User: The target is a UPF0033 domain-containing protein from Gammaproteobacteria.

Target sequence: MTVEFSVDVELDATRLRCPMPLLKLKQQLNRMSVGQCIRVRATDKGSVRDFAAFLGQVGHRMLEQAEISDEFVFIIQKES

Starting nanobody, numbered sequentially: DVQLQESGGGLVQAGGSLRLSCAASGSVSDLLMMGWWRQAPGKEREFVARIFTSGNTLLADSVKGRFTISIDSAENTLALQMNRLKPEDTAVYYCFAVDDNGYWGQGTQVTVSS

Here is the predicted structure of the unmutated complex.
């Protein structure tokens, strides 16, 4: 049983490699309002490290992070 | 738009060192992240290393312990120090940078002879 979050935006970043998943995430977050959540799917293992570094720098919140089959799934809430 | 210009490529013997530089037209401190890809003949582009302007770094497994990535804010450049080079490192090396957009340089050739 997975915990379901209310998600406002879906981003498919599968089959993309650094820096494209991060670039697309940043672009979507720029369009979102504070408090909204985005679900990101990625296949590049580097995205785990890139997203963690990015969120630590700008302060958005990682609500969930999981690896399902060959995909990495992230739920991120826009802060400030 | 940020324009990127690589330099420092060349021919080197296996075991040798090279230092690549990437000059940016805007301030590197305004970017989120910079890095390097490489592409050998007949292969897809391969991630090499990236650095966030916060200082957080990541290198590909194939280059860990041999390559170092850094940003010099005073020189407004990104650098890639490549040590203990192998023939397998032969490729065109491309600088990239990210802010709200992605930017790529023209590439610089690195050739490692056995």
């Amino acid at each position: 049983m997975t915990v379901e979050f209310s998600v406002d935006v879906e981003l498919d970043a599968t089959r993309l490699r650094c820096p494209m998943p991060l670039l697309k995430l940043k672009q979507q977050l720029n369009r979102m309002s504070v408090g909204q959540c985005i679900r990101v799917r990625a296949t590049d293992k580097g995205s785990v490290r890139d997203f963690a570094a990015f969120l630590g720098q700008v302060g958005h919140r990682m609500l969930e992070q999981a690896e399902i089959s060959d995909e990495f799934v992230f739920i991120i809430q826009k802060e400030s | 738009d940020v324009q990127l210009q690589e330099s420092g490529g060349g021919l080197v013997q296996a075991g040798g060192s090279l230092r690549l530089s990437c000059a940016a037209s805007g301030s590197v401190s305004d970017l989120l992240m910079m890095g390097w890809w490489r592409q050998a003949p007949g292969k897809e582009r391969e991630f090499v290393a990236r650095i966030f302007t916060s200082g957080n770094t990541l290198l590909a497994d194939s280059v860990k312990g041999r390559f170092t990535i850094s940003i010099d804010s005073a020189e407004n450049t990104l650098a890639l120090q490549m040590n203990r080079l192998k023939p397998e490192d032969t490729a065109v090396y491309y600088c990239f940078a990210v802010d709200d957009n992605g930017y790529w340089g023209q590439g610089t050739q690195v050739t490692v002879s056995s």

All structures and effects on binding here are model predictions, not measurements.

What does N56D do? The binder's N56, in CDR2, rests against target A53.

Model: It is predicted to be neutral and is not kept. D56 stays on A53 and forms a salt bridge with target R49, while the backbone of binder T57 gains a hydrogen bond to R49. However, binder L58 loses its contact with that arginine and binder R50 now sits near its like charge, so gains and losses may cancel.

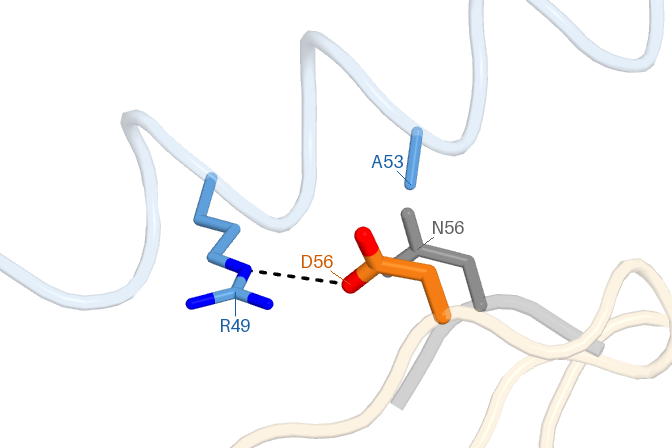
N56D beside target R49 and A53, with the old side chain gray, the new one orange and target residues blue. Only one of the repeated predictions is pictured each time, with dashes for its possible hydrogen bonds; the discussion ignores those that don't recur across predictions.

User: What about L32I/N56D/L58R? Besides N56, this changes CDR1's L32, which lies against target L22, K26 and F54, and CDR2's L58, which touches target R49.

Model: This mutant is predicted to be beneficial and becomes the best design so far. R58 lies along target G46 and R49 and forms a salt bridge with target D50. I32 keeps K26 and F54 but leaves L22, and D56 only touches A53. The new charge pair is a plausible source of the gain, though the mutations arrive together.

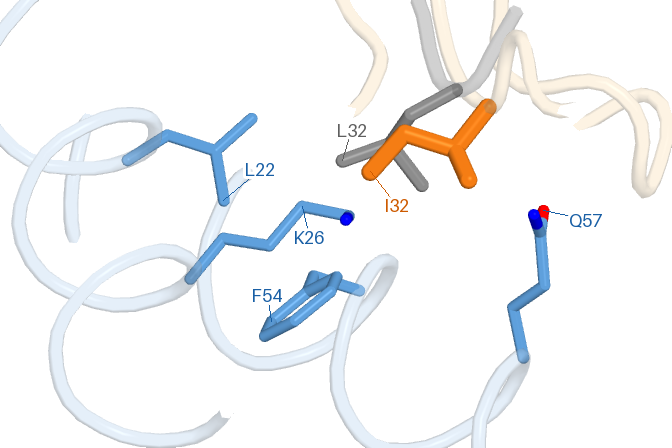
L32I with target L22, K26, F54 and Q57.

User: On that design, what does F52L do? The binder's F52, in CDR2, sits against target L22, A53 and F54.

Model: The prediction is deleterious, so F52 stays. Leucine reaches only A53, and nearby binder S54 loses a hydrogen bond to target Q57. The broad aromatic ring probably spans this hydrophobic patch in a way the smaller side chain cannot.

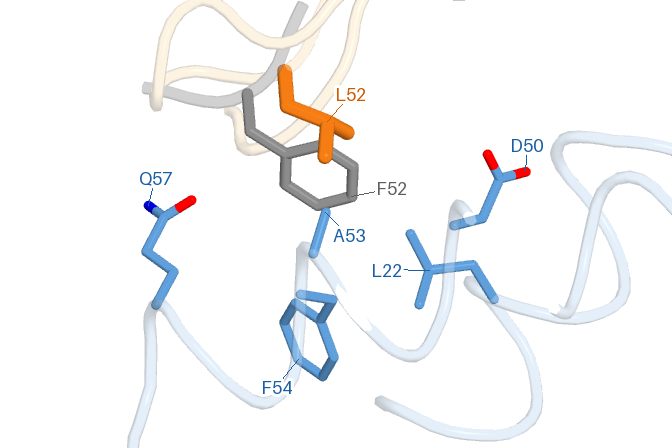
F52L with target L22, D50, A53, F54 and Q57.

User: And G102D? This CDR3 glycine only grazes target L23.

Model: It is predicted to be neutral and is set aside. D102 packs against L23 but finds no charged partner. There seems to be room for a side chain, though a carboxylate gains little beside a leucine.

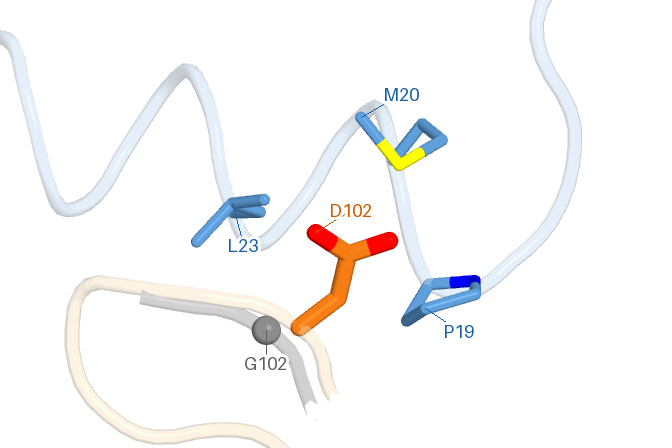
G102D with target P19, M20 and L23.

User: How does M33D/T57Q/F96I fare? Binder M33 brushes target P19 and L22, the T57 backbone hydrogen-bonds to target R49, and F96 rests on P19.

Model: It is predicted to be strongly deleterious and is dropped. No reliable complex emerges, so there are no new contacts to read. Placing a charge beside a nonpolar surface and removing a ring from the proline could both hurt, but their effects cannot be separated.

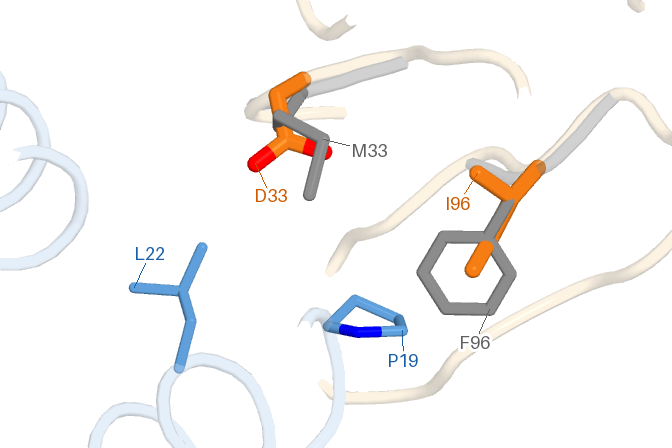
F96I and M33D, laid onto the earlier design's pose, with target P19 and L22.

User: What about V98T? The binder's V98, in CDR3, makes glancing contact with target L23 and K26.

Model: The predicted effect is neutral, and valine is retained. T98 still skims L23, while binder R45 loses a backbone hydrogen bond to target R17. Threonine is close to valine in shape, which may be enough at such a light contact.

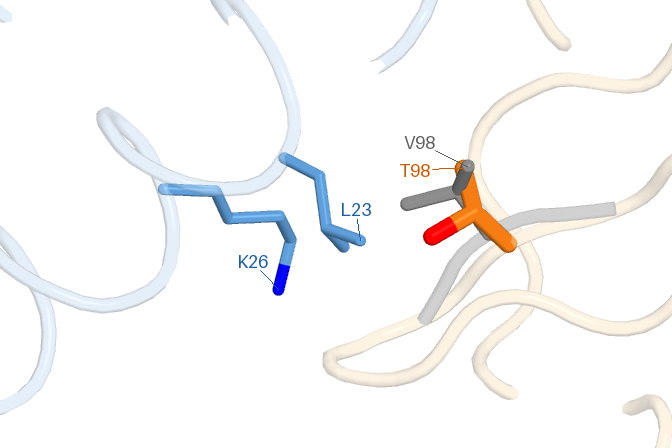
V98T with target L23 and K26.

User: What does G102L do to the glycine at the edge of target L23?

Model: G102L is predicted to be beneficial, giving a new best design so far. L102 settles on target P19, and binder M33 now packs against P19 and L22. Binder W37 shifts from P19 to target R17, and binder E44 loses a salt bridge to R17. Since aspartate brings no gain at 102, the likely advantage is nonpolar cover for the proline.

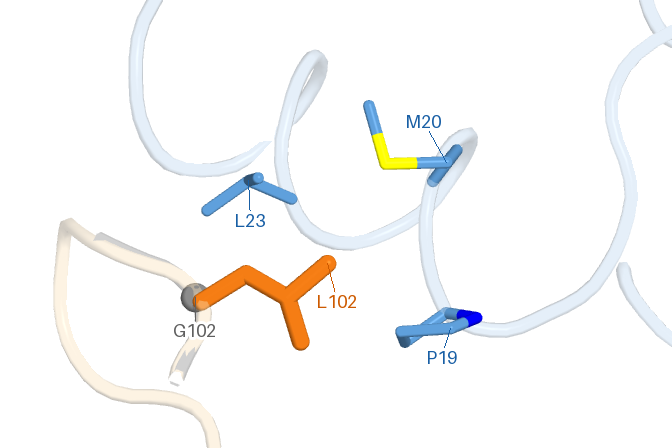
G102L with target P19, M20 and L23.

User: With L102 in place, what about T57N/R58S? Binder T57 bonds to target R49 through its backbone, and R58 contacts target G46, R49 and D50.

Model: This pair is predicted to be deleterious and is not adopted. N57 preserves the backbone bond, which needs no particular side chain, but S58 makes no lasting contact. Losing the arginine's reach and its salt bridge is the likelier cause.

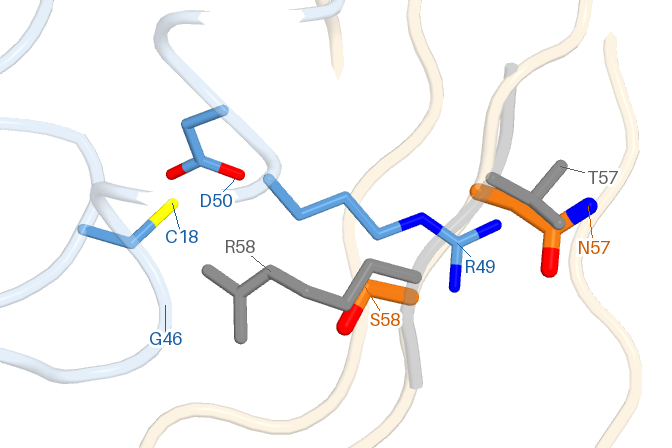
R58S and T57N with target C18, G46, R49 and D50.

User: And F52T/T57I/V98I? In the current design, binder F52 covers target L22, D50, A53 and F54, T57 has its backbone bond to R49, and V98 touches P19.

Model: The mutant is predicted to be strongly deleterious and is discarded. T52 merely brushes target A53 and Q57. I57 keeps the backbone bond and I98 reaches both P19 and L22, so suspicion falls mainly on the missing ring, in line with F52L.

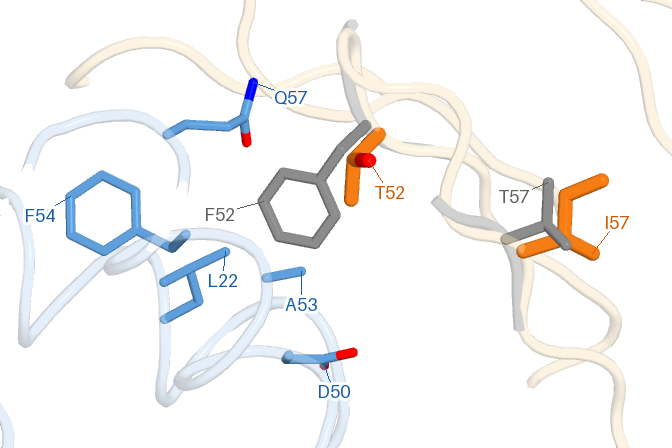
F52T and T57I with target L22, D50, A53, F54 and Q57.

User: What happens with R50K/D56I/D99Q? Binder R50, in CDR2, touches target C18 and forms a salt bridge with D50, close to the like-charged R49. Binder D56 rests on target A53, and D99 grazes L23 and K26.

Model: A strongly deleterious effect is predicted, so none is kept. Yet K50 retains C18 and the salt bridge, I56 stays on A53, and Q99 gains a backbone hydrogen bond to K26. The losses are in neighboring binder residues: S54 gives up a hydrogen bond to target Q57, T57 its bond to R49, and R58 its contact with G46. CDR2 may sit less well, but the contacts do not single out a mutation.

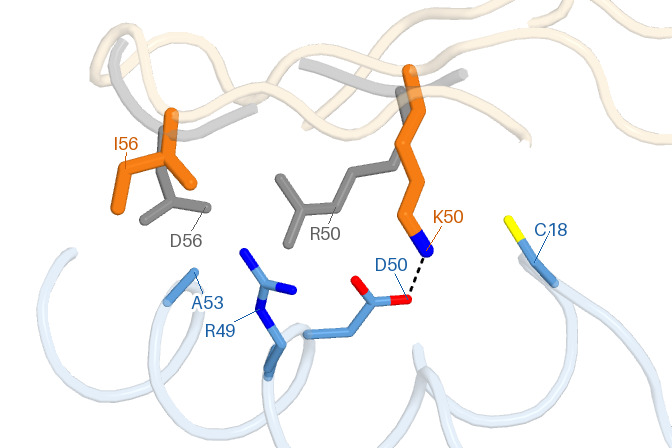
R50K and D56I with target C18, R49, D50 and A53.

User: What about I32H/D56Y/F96M? Binder I32 lies against target K26 and F54, D56 against A53, and F96 against P19.

Model: These are predicted to be strongly deleterious together, with no dependable binding pose, and are left behind. A more polar residue at 32, added bulk at 56 or the lost ring at 96 could each contribute.

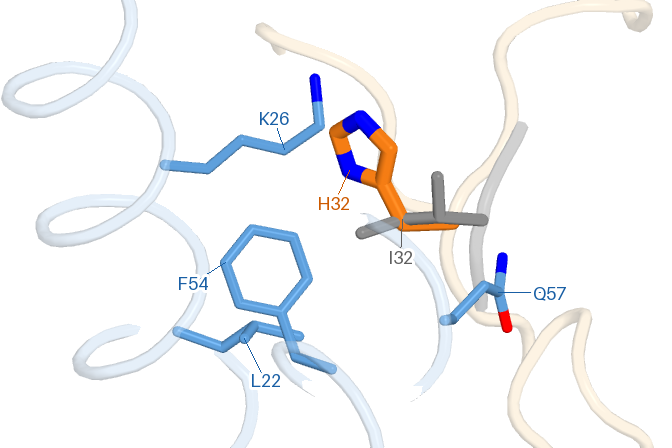
I32H, laid onto the earlier design's pose, with target L22, K26, F54 and Q57.

User: What does R50I do alone, given that arginine's contacts with target C18 and D50?

Model: It is predicted to be deleterious, and R50 remains. Isoleucine still touches C18 but cannot pair with D50, and binder S54 loses a hydrogen bond to target Q57. The salt bridge appears to be worth more than any relief from repulsion by target R49.

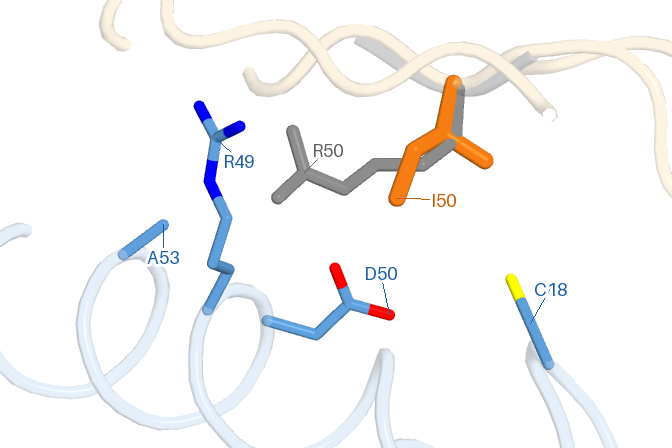
R50I with target C18, R49, D50 and A53.

User: How about F52Y/S54V/D100P? Binder F52 covers the patch around target F54, and S54 hydrogen-bonds to target Q57 through backbone and side chain. D100, in CDR3, has a salt bridge to target K26 and hydrogen bonds to Q27 and N30.

Model: The combination is predicted to be strongly deleterious and is rejected. The complex cannot be placed with confidence. Valine lacks serine's hydroxyl, and proline removes a charge while constraining the backbone, so several polar links are at risk. This says little about tyrosine at 52 on its own.

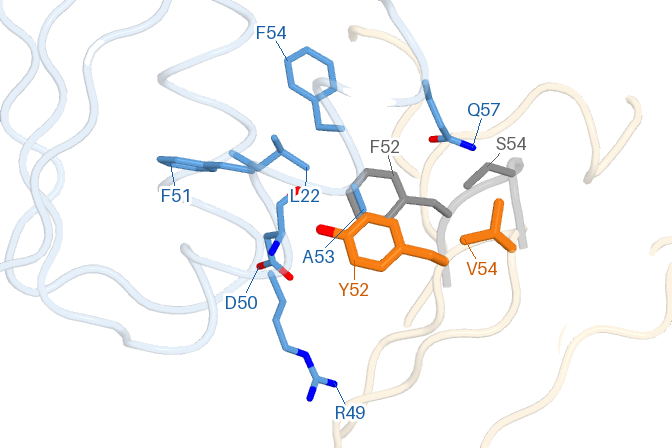
F52Y and S54V with target L22, R49, D50, F51, A53, F54 and Q57.

User: And S54G/D56N/R58L? These binder residues contact, respectively, target Q57, A53, and the G46, R49 and D50 cluster.

Model: Here the prediction is deleterious, and the design stays as it is. G54 keeps only the backbone bond to Q57, N56 still touches A53, and L58 reaches only R49. The lost serine contacts and the lost salt bridge to target D50 probably share the cost.

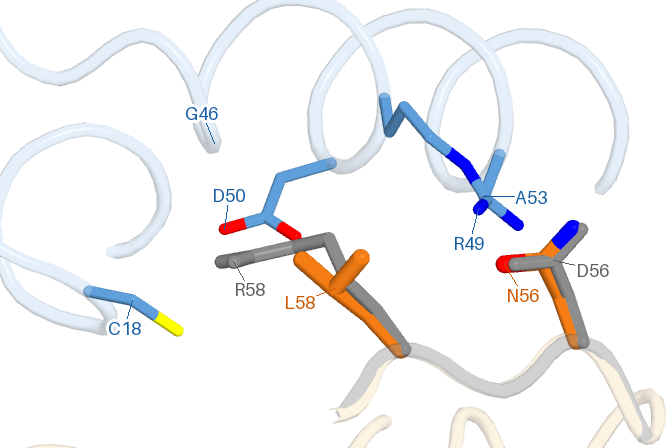
R58L and D56N with target C18, G46, R49, D50 and A53.

User: What about F52L/D99E/L102F? Binder F52 spans target L22, D50, A53 and F54, D99 skims L23 and K26, and L102 sits on P19.

Model: It is predicted to be strongly deleterious and is not carried forward. L52 again holds only A53, E99 remains peripheral, and F102 touches target P19 and M20. F52L is unfavorable alone and likely explains part of the drop, but the contacts do not show why this one is larger.

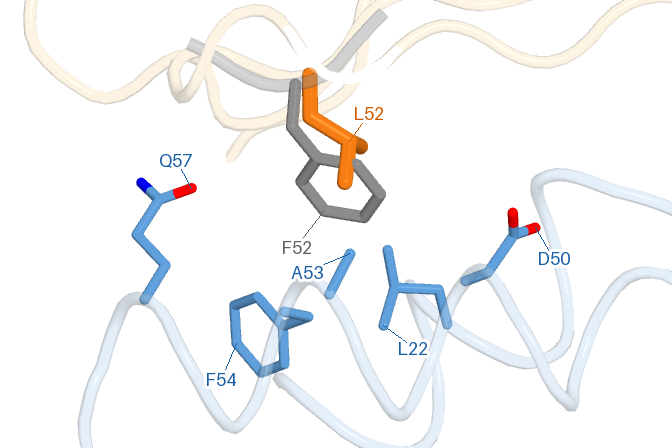
F52L with target L22, D50, A53, F54 and Q57.

User: What does F96V/L102I do? Both binder residues pack against target P19.

Model: The two together are predicted to be deleterious, so F96 and L102 stay. I102 keeps P19 and adds target L23, whereas V96 has no stable contact. Valine is probably too short to replace the ring against the proline.

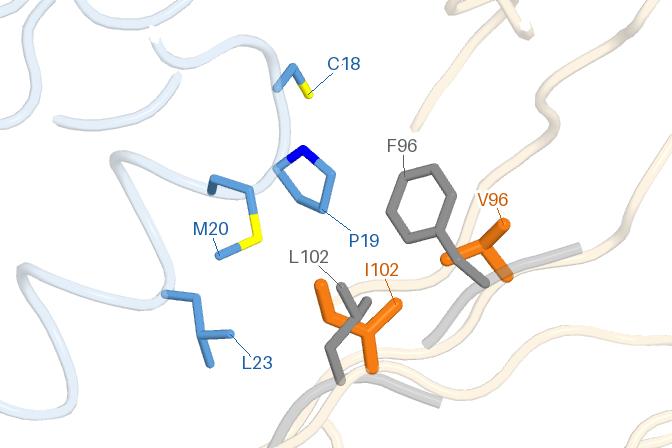
L102I and F96V with target C18, P19, M20 and L23.

User: And R50E/S54L? Binder R50 touches target C18 and pairs with D50, while S54 bonds to target Q57.

Model: This mutant is predicted to be strongly deleterious and is dropped. E50 leaves C18 and puts a negative charge beside target D50. L54 keeps the packing and backbone bond to Q57 but loses the side-chain bond. Turning attraction into repulsion is the likely main cost, consistent with R50I.

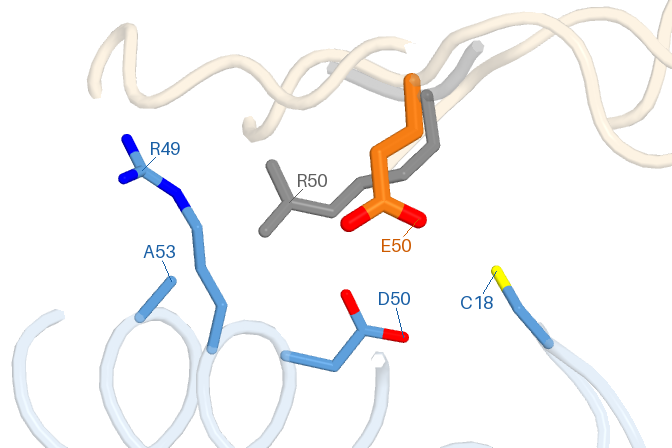
R50E with target C18, R49, D50 and A53.

User: What about D30N/D99T? Binder D30, in CDR1, has no steady contact with the target, and D99 lightly touches target L23 and K26.

Model: The pair is predicted to be beneficial and becomes the best design so far. T99 makes a backbone hydrogen bond to K26, binder N30 just reaches that lysine, and binder I32 gains contact with target Q57. The loops may settle more closely, though neither mutation is isolated. Q99 makes the same bond in an unfavorable mutant, so that bond alone guarantees nothing.

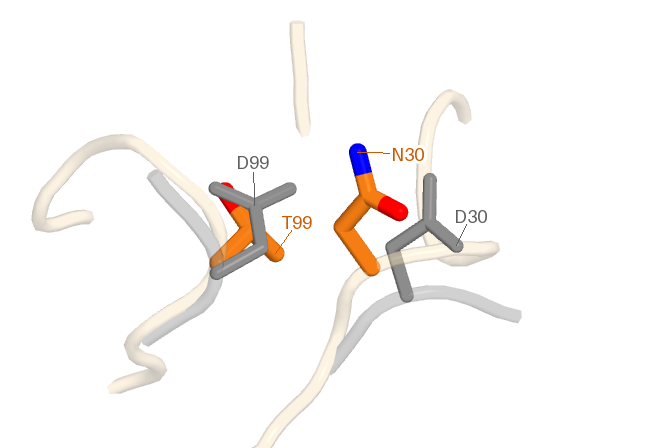
D99T and D30N, with no target residue close enough to be drawn.

User: Which design is best overall, and what does this target want from a binder?

Model: The best carries D30N/L32I/N56D/L58R/D99T/G102L. It is predicted to bind much better than the starting nanobody, with a confidently modelled interface.

Final sequence: DVQLQESGGGLVQAGGSLRLSCAASGSVSNLIMMGWWRQAPGKEREFVARIFTSGDTRLADSVKGRFTISIDSAENTLALQMNRLKPEDTAVYYCFAVTDNLYWGQGTQVTVSS

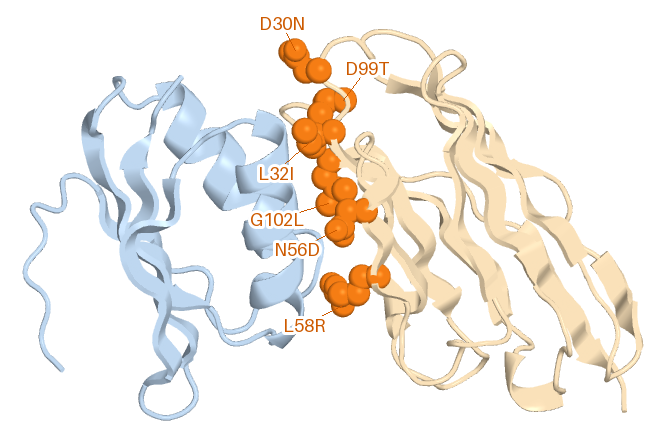
The whole final complex, with the target pale blue, the binder pale orange and side chains that differ from the start as orange spheres.

The predictions favor nonpolar cover for the target's loop at C18 and P19, supplied by binder M33, F96, V98 and L102 together with framework W37 and F47. On the helical surface, they favor phenylalanine at binder position 52 across target L22, A53 and F54, with I32 alongside.

Around this core, they favor arginines at binder positions 50 and 58 to pair with target D50, serine at 54 to hydrogen-bond with target Q57, and aspartate at 100 facing target K26, Q27 and N30. Binder N30 and T99 are favored as a pair. Support is most direct for R50, F52 and L102, which are each changed alone, while the other preferences rest on combined mutations or modelled contacts.

The changes to avoid, by these predictions, are shrinking binder F52, removing or reversing the positive charge facing target D50, and probably stripping the ring from F96 or the hydroxyl from S54. An added contact or salt bridge is not enough by itself, since both can appear with no predicted gain.